The target is a DUF4258 domain-containing protein, or possibly one domain of it.

Target sequence: MIYFQVKTPLGFFVSTTRAYWNRIITLKHPSMRGSEDNVQKTLSYPDEIRRSRQDKNVLLFYKRYGSIFICVVIRWHNNRGFIITTYKTTKIKEGESIWQK

Starting nanobody, numbered sequentially along the chain: QVQLVESGGGVVQPGRSLRLSCAASGSDFSIIIGGWYRQAPGKQRELVASIRSHGGITNYADSVKGRFTISRDNSKNTMYLQMNSLKPEDTAVYYCYARVLYLSSSGDVSVDDYWGQGTQVTVSS

Every structure and outcome here is a computer prediction, not a laboratory measurement.

Trial 1 makes the swap R52Y in the binder's CDR2. The starting design, our first incumbent, has no reliable pose, so Arg52 has no assignable contacts. Applied to the incumbent, R52Y is predicted to disfavor binding. Trading a positive charge for an aromatic ring leaves the pose unresolved, with no contacts to explain the decline.

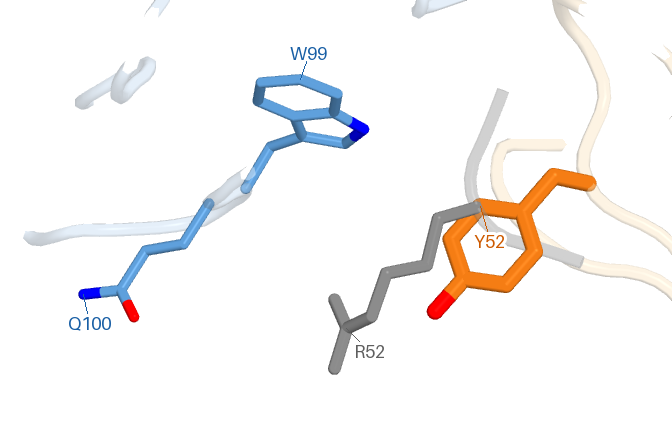
R52Y near target Trp99 and Gln100, with the old side chain gray, the new one orange and target residues blue. The close-ups each come from a single predicted structure, whose polar contacts are dashed; only those that persist from model to model count as bonds in the text.

Trial 2 shortens CDR1's Ile32, whose partners are likewise unknown, through I32V. With this swap in place, the binder is expected to underperform the incumbent. Again no dependable pose emerges.

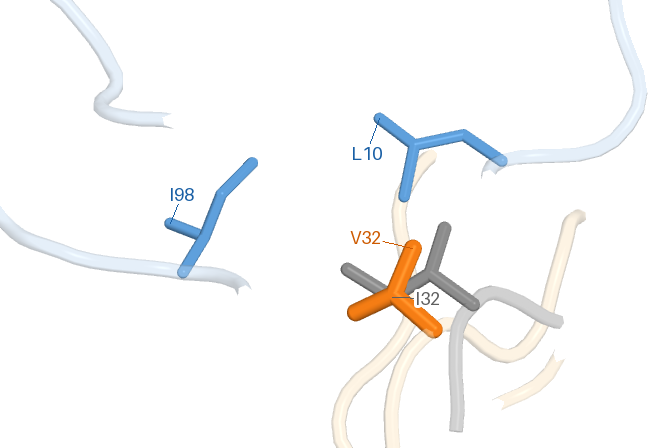
I32V near target Leu10 and Ile98.

Trial 3 adds a carbon to CDR3's Val109, also without assignable contacts, through V109I. The modelled target finds this binder a tighter partner, and it becomes the incumbent. A pose now appears: Ile109 rests against target Arg51, Lys56, Asn57, Val58, Leu59 and Trp76, while its backbone hydrogen-bonds to Arg51 and the Lys56 backbone. The larger side chain probably fills this partly hydrophobic patch better.

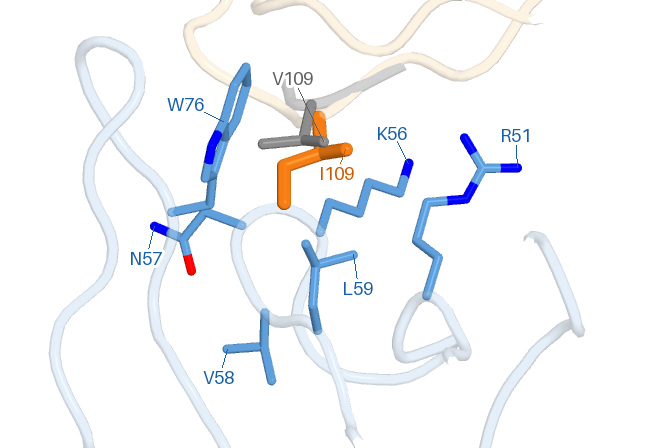
V109I with target Arg51, Lys56, Asn57, Val58, Leu59 and Trp76.

Trial 4 tries S110V next door, where serine only grazes target Arg51. The swap is predicted to favor binding and is kept. Valine makes equally little contact, so any benefit may come from its preference for an extended backbone.

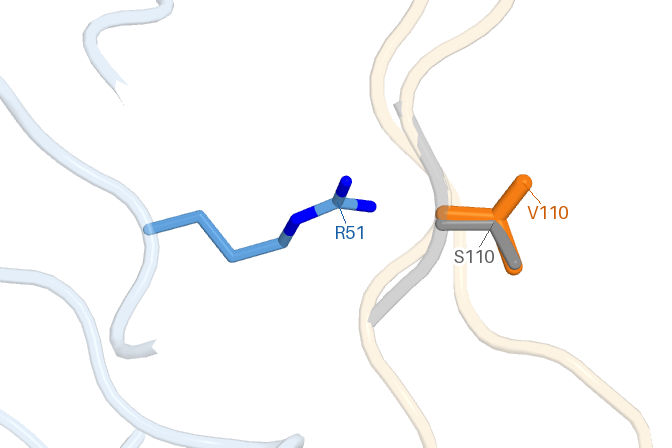
S110V beside target Arg51.

Trial 5 combines R52N, L101V and V111F. Binder Arg52 lies against target Trp99 and bonds to it through its own backbone. In CDR3, Leu101 touches target Trp76, and Val111 touches target Arg51 and Ile98. The variant is predicted to fall far short of the incumbent. Its pose becomes unreliable, perhaps because two side chains shrink while another grows bulky, but no single swap can be blamed.

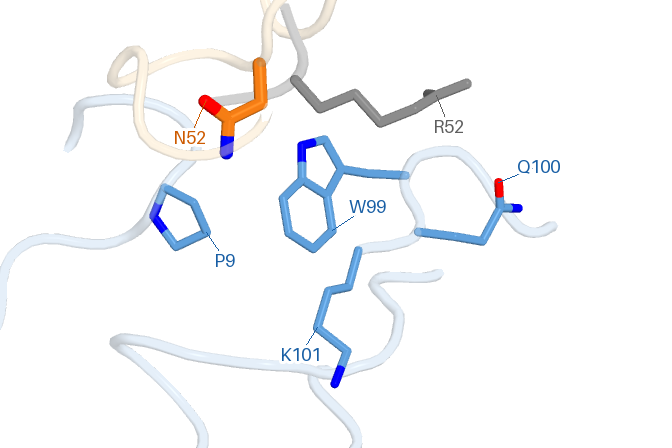
R52N, laid onto the earlier pose, with target Pro9, Trp99, Gln100 and Lys101.

Trial 6 pairs L101P with D108Y, both in CDR3, where Leu101 leans on target Trp76 and Asp108 on target Lys56. The target is expected to find this a much looser partner. No credible pose remains. Proline may distort the loop, and tyrosine removes a negative charge beside a lysine; either could matter.

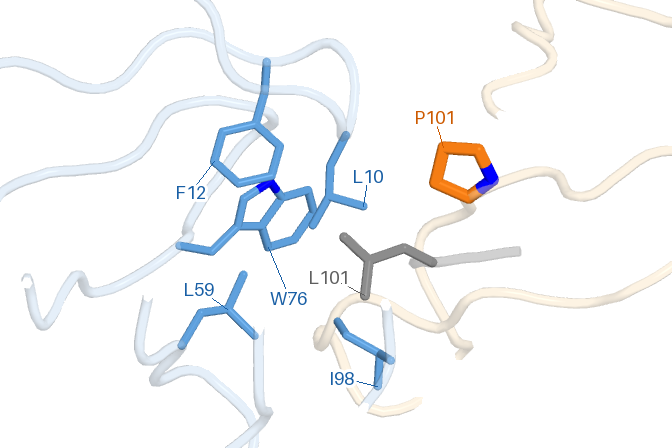
L101P with target Leu10, Phe12, Leu59, Trp76 and Ile98.

Trial 7 makes V111I alone, enlarging the valine that meets target Arg51 and Ile98. In the prediction, this strongly disfavors binding. The pose is lost, suggesting that the present arrangement accommodates even one extra carbon poorly.

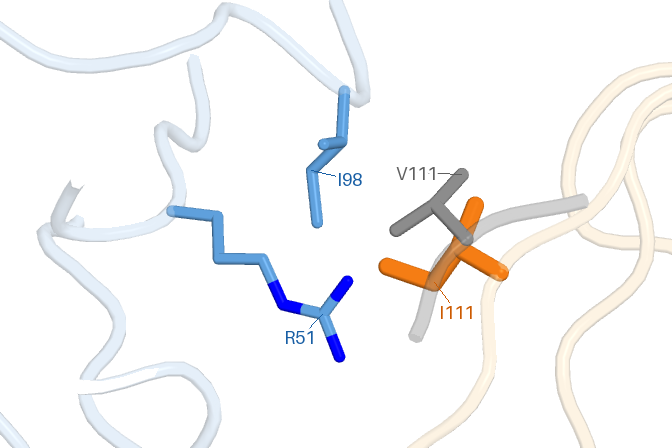
V111I with target Arg51 and Ile98.

Trial 8 introduces L103R in CDR3, where leucine sits against target Trp76 and His77. With it in place, the binder is computed to lag far behind the incumbent. The pose again becomes uncertain. In this setting, a long, charged side chain may be a poor substitute for leucine against aromatic rings.

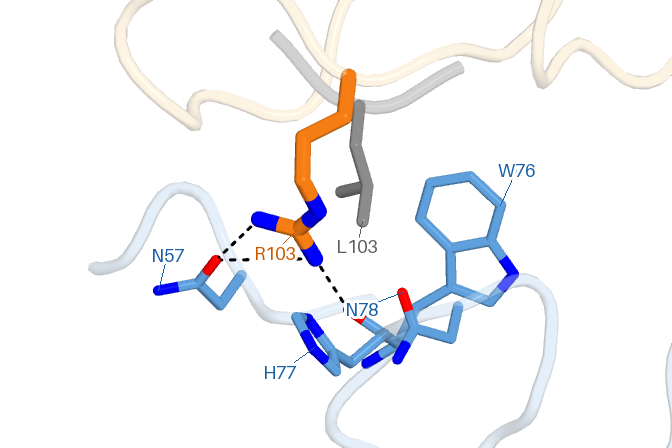
L103R with target Asn57, Trp76, His77 and Asn78.

Trial 9 combines L103R, S104D and V111I. Binder Leu103 and Val111 have the contacts just described, and Ser104 has no lasting partner. The modelled target finds this a tighter partner, so all three swaps carry forward.

The pose shifts. Arg103 hydrogen-bonds to target Asn57 and the backbones of Lys56 and Trp76, while Ile111 meets target Ile98 and Trp99. Binder Asp28 gains contact with target Trp76 and bonds to the Asn78 and Asn79 backbones. Meanwhile, binder Arg52 leaves target Trp99, and binder His54 leaves target Leu10 and Gly11. Asp104 has no steady contact, though it could influence the loop's shape. Two swaps that hurt separately thus succeed in this trio, plausibly because the new pose offers them different partners.

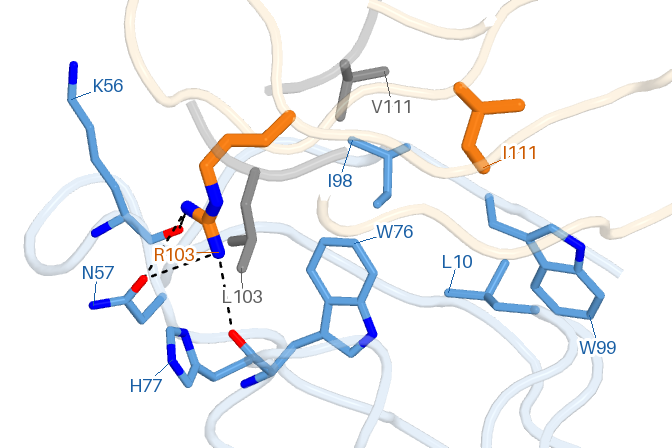
L103R and V111I with target Leu10, Lys56, Asn57, Trp76, His77, Ile98 and Trp99.

Trial 10 joins D28Q in CDR1 with G107P in CDR3. Asp28 touches target Trp76 and Asn78 and bonds to the Asn78 and Asn79 backbones, whereas Gly107 just brushes target Lys56. The pair is predicted to disfavor binding heavily, and no trustworthy pose survives. Glutamine may overshoot aspartate's backbone partners, or proline may forbid a shape that glycine allows.

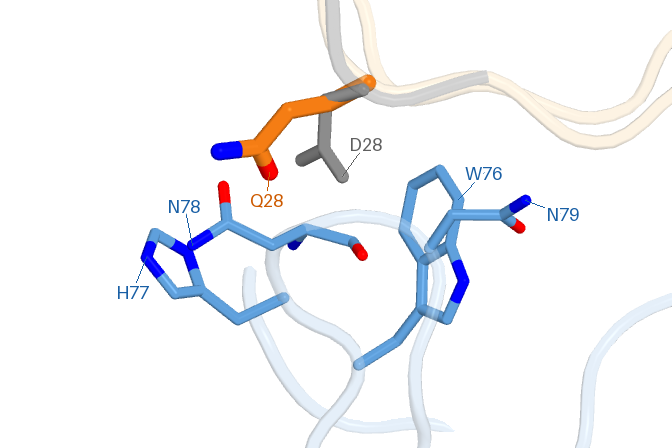
D28Q, laid onto the earlier pose, with target Trp76, His77, Asn78 and Asn79.

Trial 11 makes F29Y in CDR1 and S53Y in CDR2. The backbones of Phe29 and Ser53 hydrogen-bond to target Asn79 and Lys7, respectively. With both swaps, the binder is expected to underperform the incumbent by a wide margin. The pose is no longer dependable. Tyrosine could make the same backbone bonds, so added bulk is a possible cause.

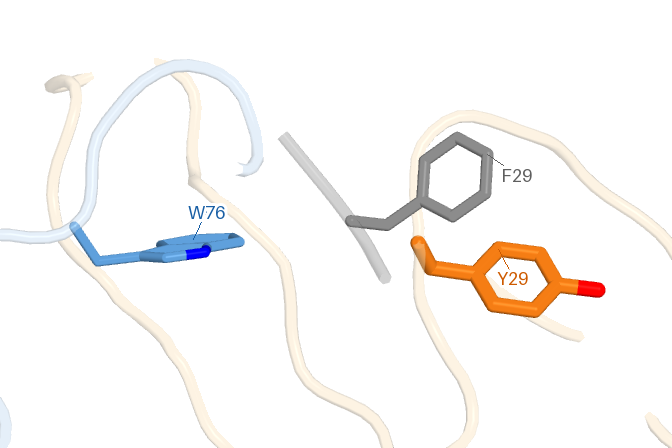
F29Y near target Trp76.

Trial 12 restores leucine through R103L, removing the arginine that bonds to target Lys56, Asn57 and Trp76. The target is predicted to find this a far looser partner, with no convincing pose. Leucine served earlier, but alongside binder Asp104 and Ile111 the design apparently depends on arginine's hydrogen bonds.

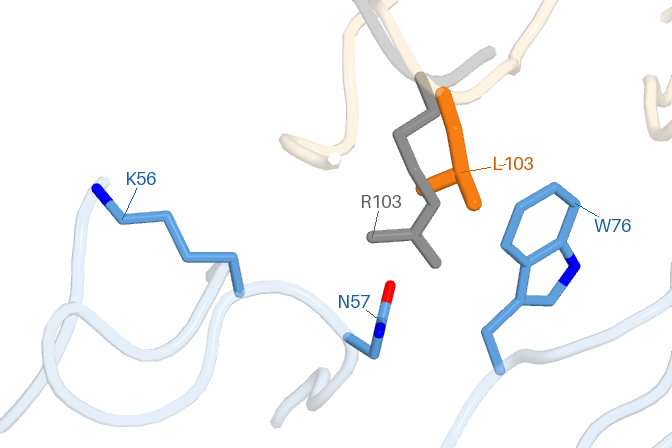
R103L with target Lys56, Asn57 and Trp76.

Trial 13 tries I109M, where isoleucine contacts target Asn57, Leu59 and Trp76 and its backbone bonds to Arg51. The swap is computed to be roughly binding-neutral, and the incumbent stays. Methionine keeps these contacts, adding packing on target Arg51 and a backbone bond to Asn57. Binder Arg103 gains packing on target Trp76, but binder Asp28 loses its bond to target Asn78. Either long hydrophobic side chain seems adequate.

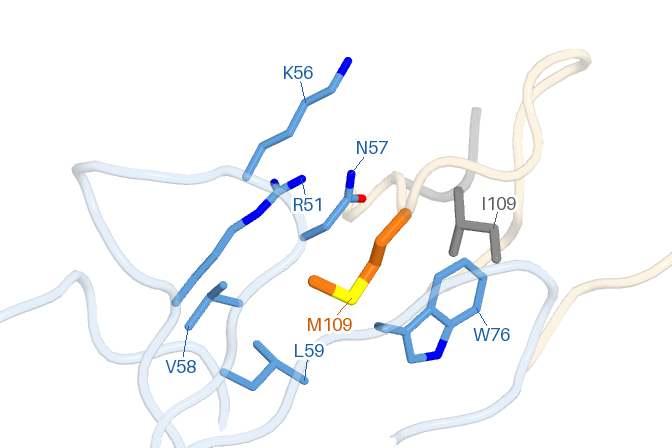
I109M, with the old binder laid onto the new pose, among target Arg51, Lys56, Asn57, Val58, Leu59 and Trp76.

Trial 14 makes H54R in CDR2. Histidine covers target Lys7, Thr8, Pro9, Ser44 and Tyr45 and bonds to the Lys7 backbone. With H54R, the binder is expected to about match the incumbent, which is retained. Arginine covers most of that surface and bonds to the Ser44 backbone instead, apparently an even exchange.

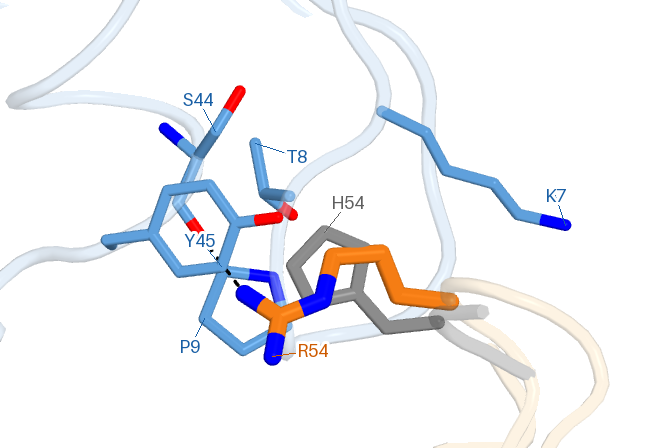
H54R with target Lys7, Thr8, Pro9, Ser44 and Tyr45.

Trial 15 reverses a charge with D108R. Aspartate touches target Arg51 and forms a salt bridge with target Lys56. The modelled target finds the variant a tighter partner, making it the incumbent. Yet the bridge disappears, and Arg108 sits near the like charge of Arg51. Binder Arg103 gains packing on target Trp76, but that also happened in trial 13 without benefit, so the contacts leave this result unexplained.

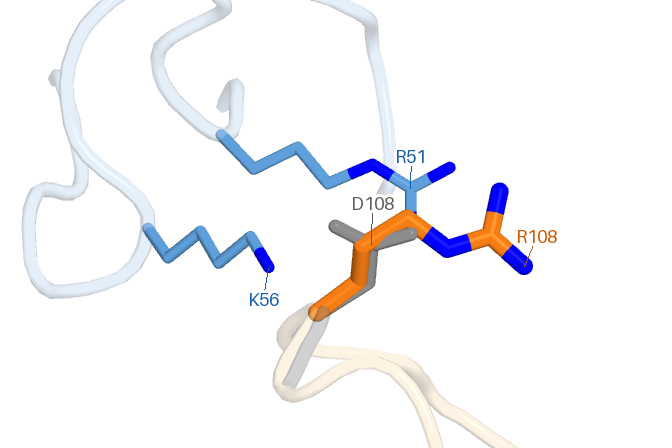
D108R with target Arg51 and Lys56.

Trial 16 combines S30N, H54V and R108Y. CDR1's Ser30 bonds to the backbones of target Leu10 and Gly11. Binder His54 covers its patch, now bonding to both the Lys7 and Ser44 backbones, and binder Arg108 lies near target Arg51. Together the swaps are predicted to disfavor binding sharply.

Asn30 keeps the Leu10 bond, merely touches Gly11 and adds a bond to target Asn79. Tyr108 meets target Lys56, and Val54 retains only packing on Lys7 and Pro9. Binder Asp28 loses packing on target Asn78, and binder Phe29 its bond to Asn79. Losing histidine's reach and hydrogen bonds is a plausible cause, though it is not tested alone.

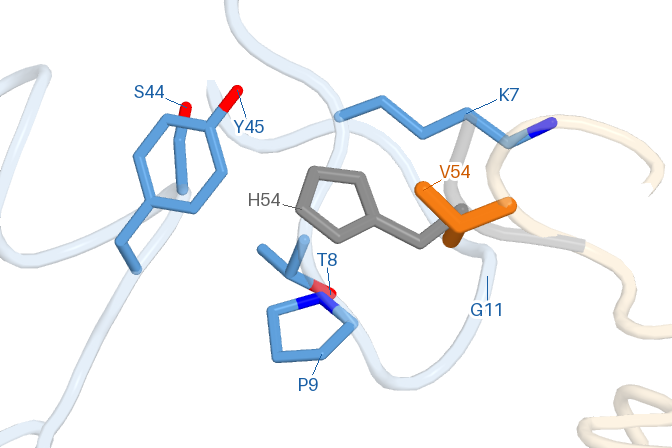
H54V with target Lys7, Thr8, Pro9, Gly11, Ser44 and Tyr45.

Trial 17 pairs G55D in CDR2 with Y102Q in CDR3. Gly55 has no persistent contact, and Tyr102 only skims target Trp76. With both in place, the binder is predicted to outbind the incumbent and replaces it. Neither new residue engages the target further, but binder Ser30 gains packing and a hydrogen bond at target Phe12, while binder Asp28 loses packing on target Asn78. The effect is probably indirect and cannot be assigned to either swap.

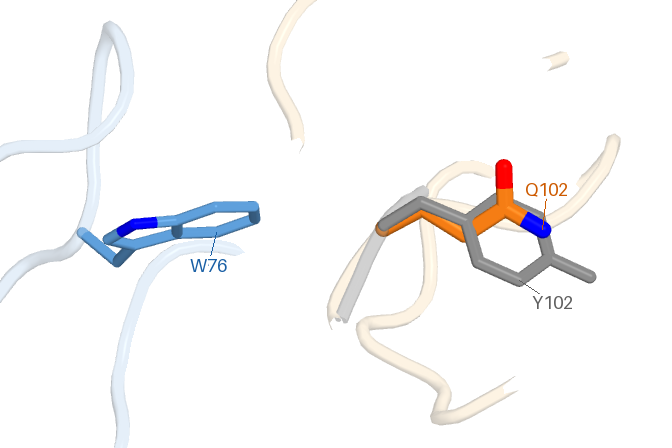
Y102Q beside target Trp76.

The best design carries G55D, Y102Q, L103R, S104D, D108R, V109I, S110V and V111I. It has a confidently modelled interface and is predicted to bind far better than the start.

Final sequence: QVQLVESGGGVVQPGRSLRLSCAASGSDFSIIIGGWYRQAPGKQRELVASIRSHDGITNYADSVKGRFTISRDNSKNTMYLQMNSLKPEDTAVYYCYARVLQRDSSGRIVIDDYWGQGTQVTVSS

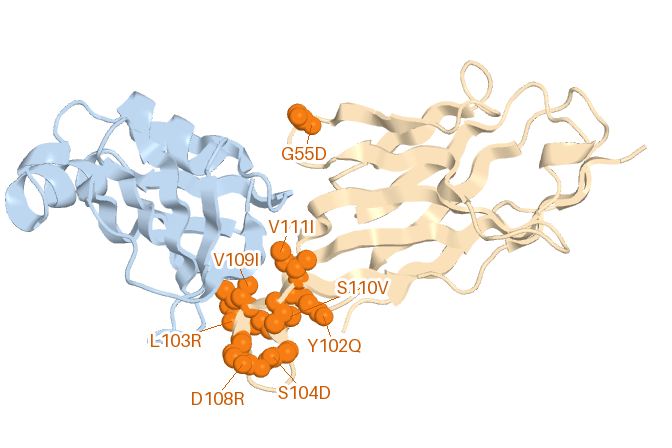
The final complex, with the target pale blue, the binder pale orange and side chains that differ from the start as orange spheres.

For this target, the predictions favor hydrophobic CDR3 side chains: isoleucine or methionine at 109 against target Leu59 and Trp76, leucine at 101 against Leu10, Phe12 and Trp76, and isoleucine at 111 against Trp99. Binder Ile32 also covers target Leu10. Position 103 favors arginine bonding to target Asn57 and nearby backbone, but only in combination with Asp104 and Ile111.

Elsewhere, the models favor polar groups that reach target backbone: binder Asp28 at Asn78 and Asn79, binder Ser30 at Leu10 through Phe12, and histidine or arginine at 54 around Lys7 and Ser44. Arg108 and Val110 help for less evident reasons.

The predictions argue against returning to leucine at 103 in the final pose. More tentatively, since these swaps came in groups, they discourage prolines at 101 or 107, aromatic replacements at 29, 53, 108 or 111, and valine at 54 or 101.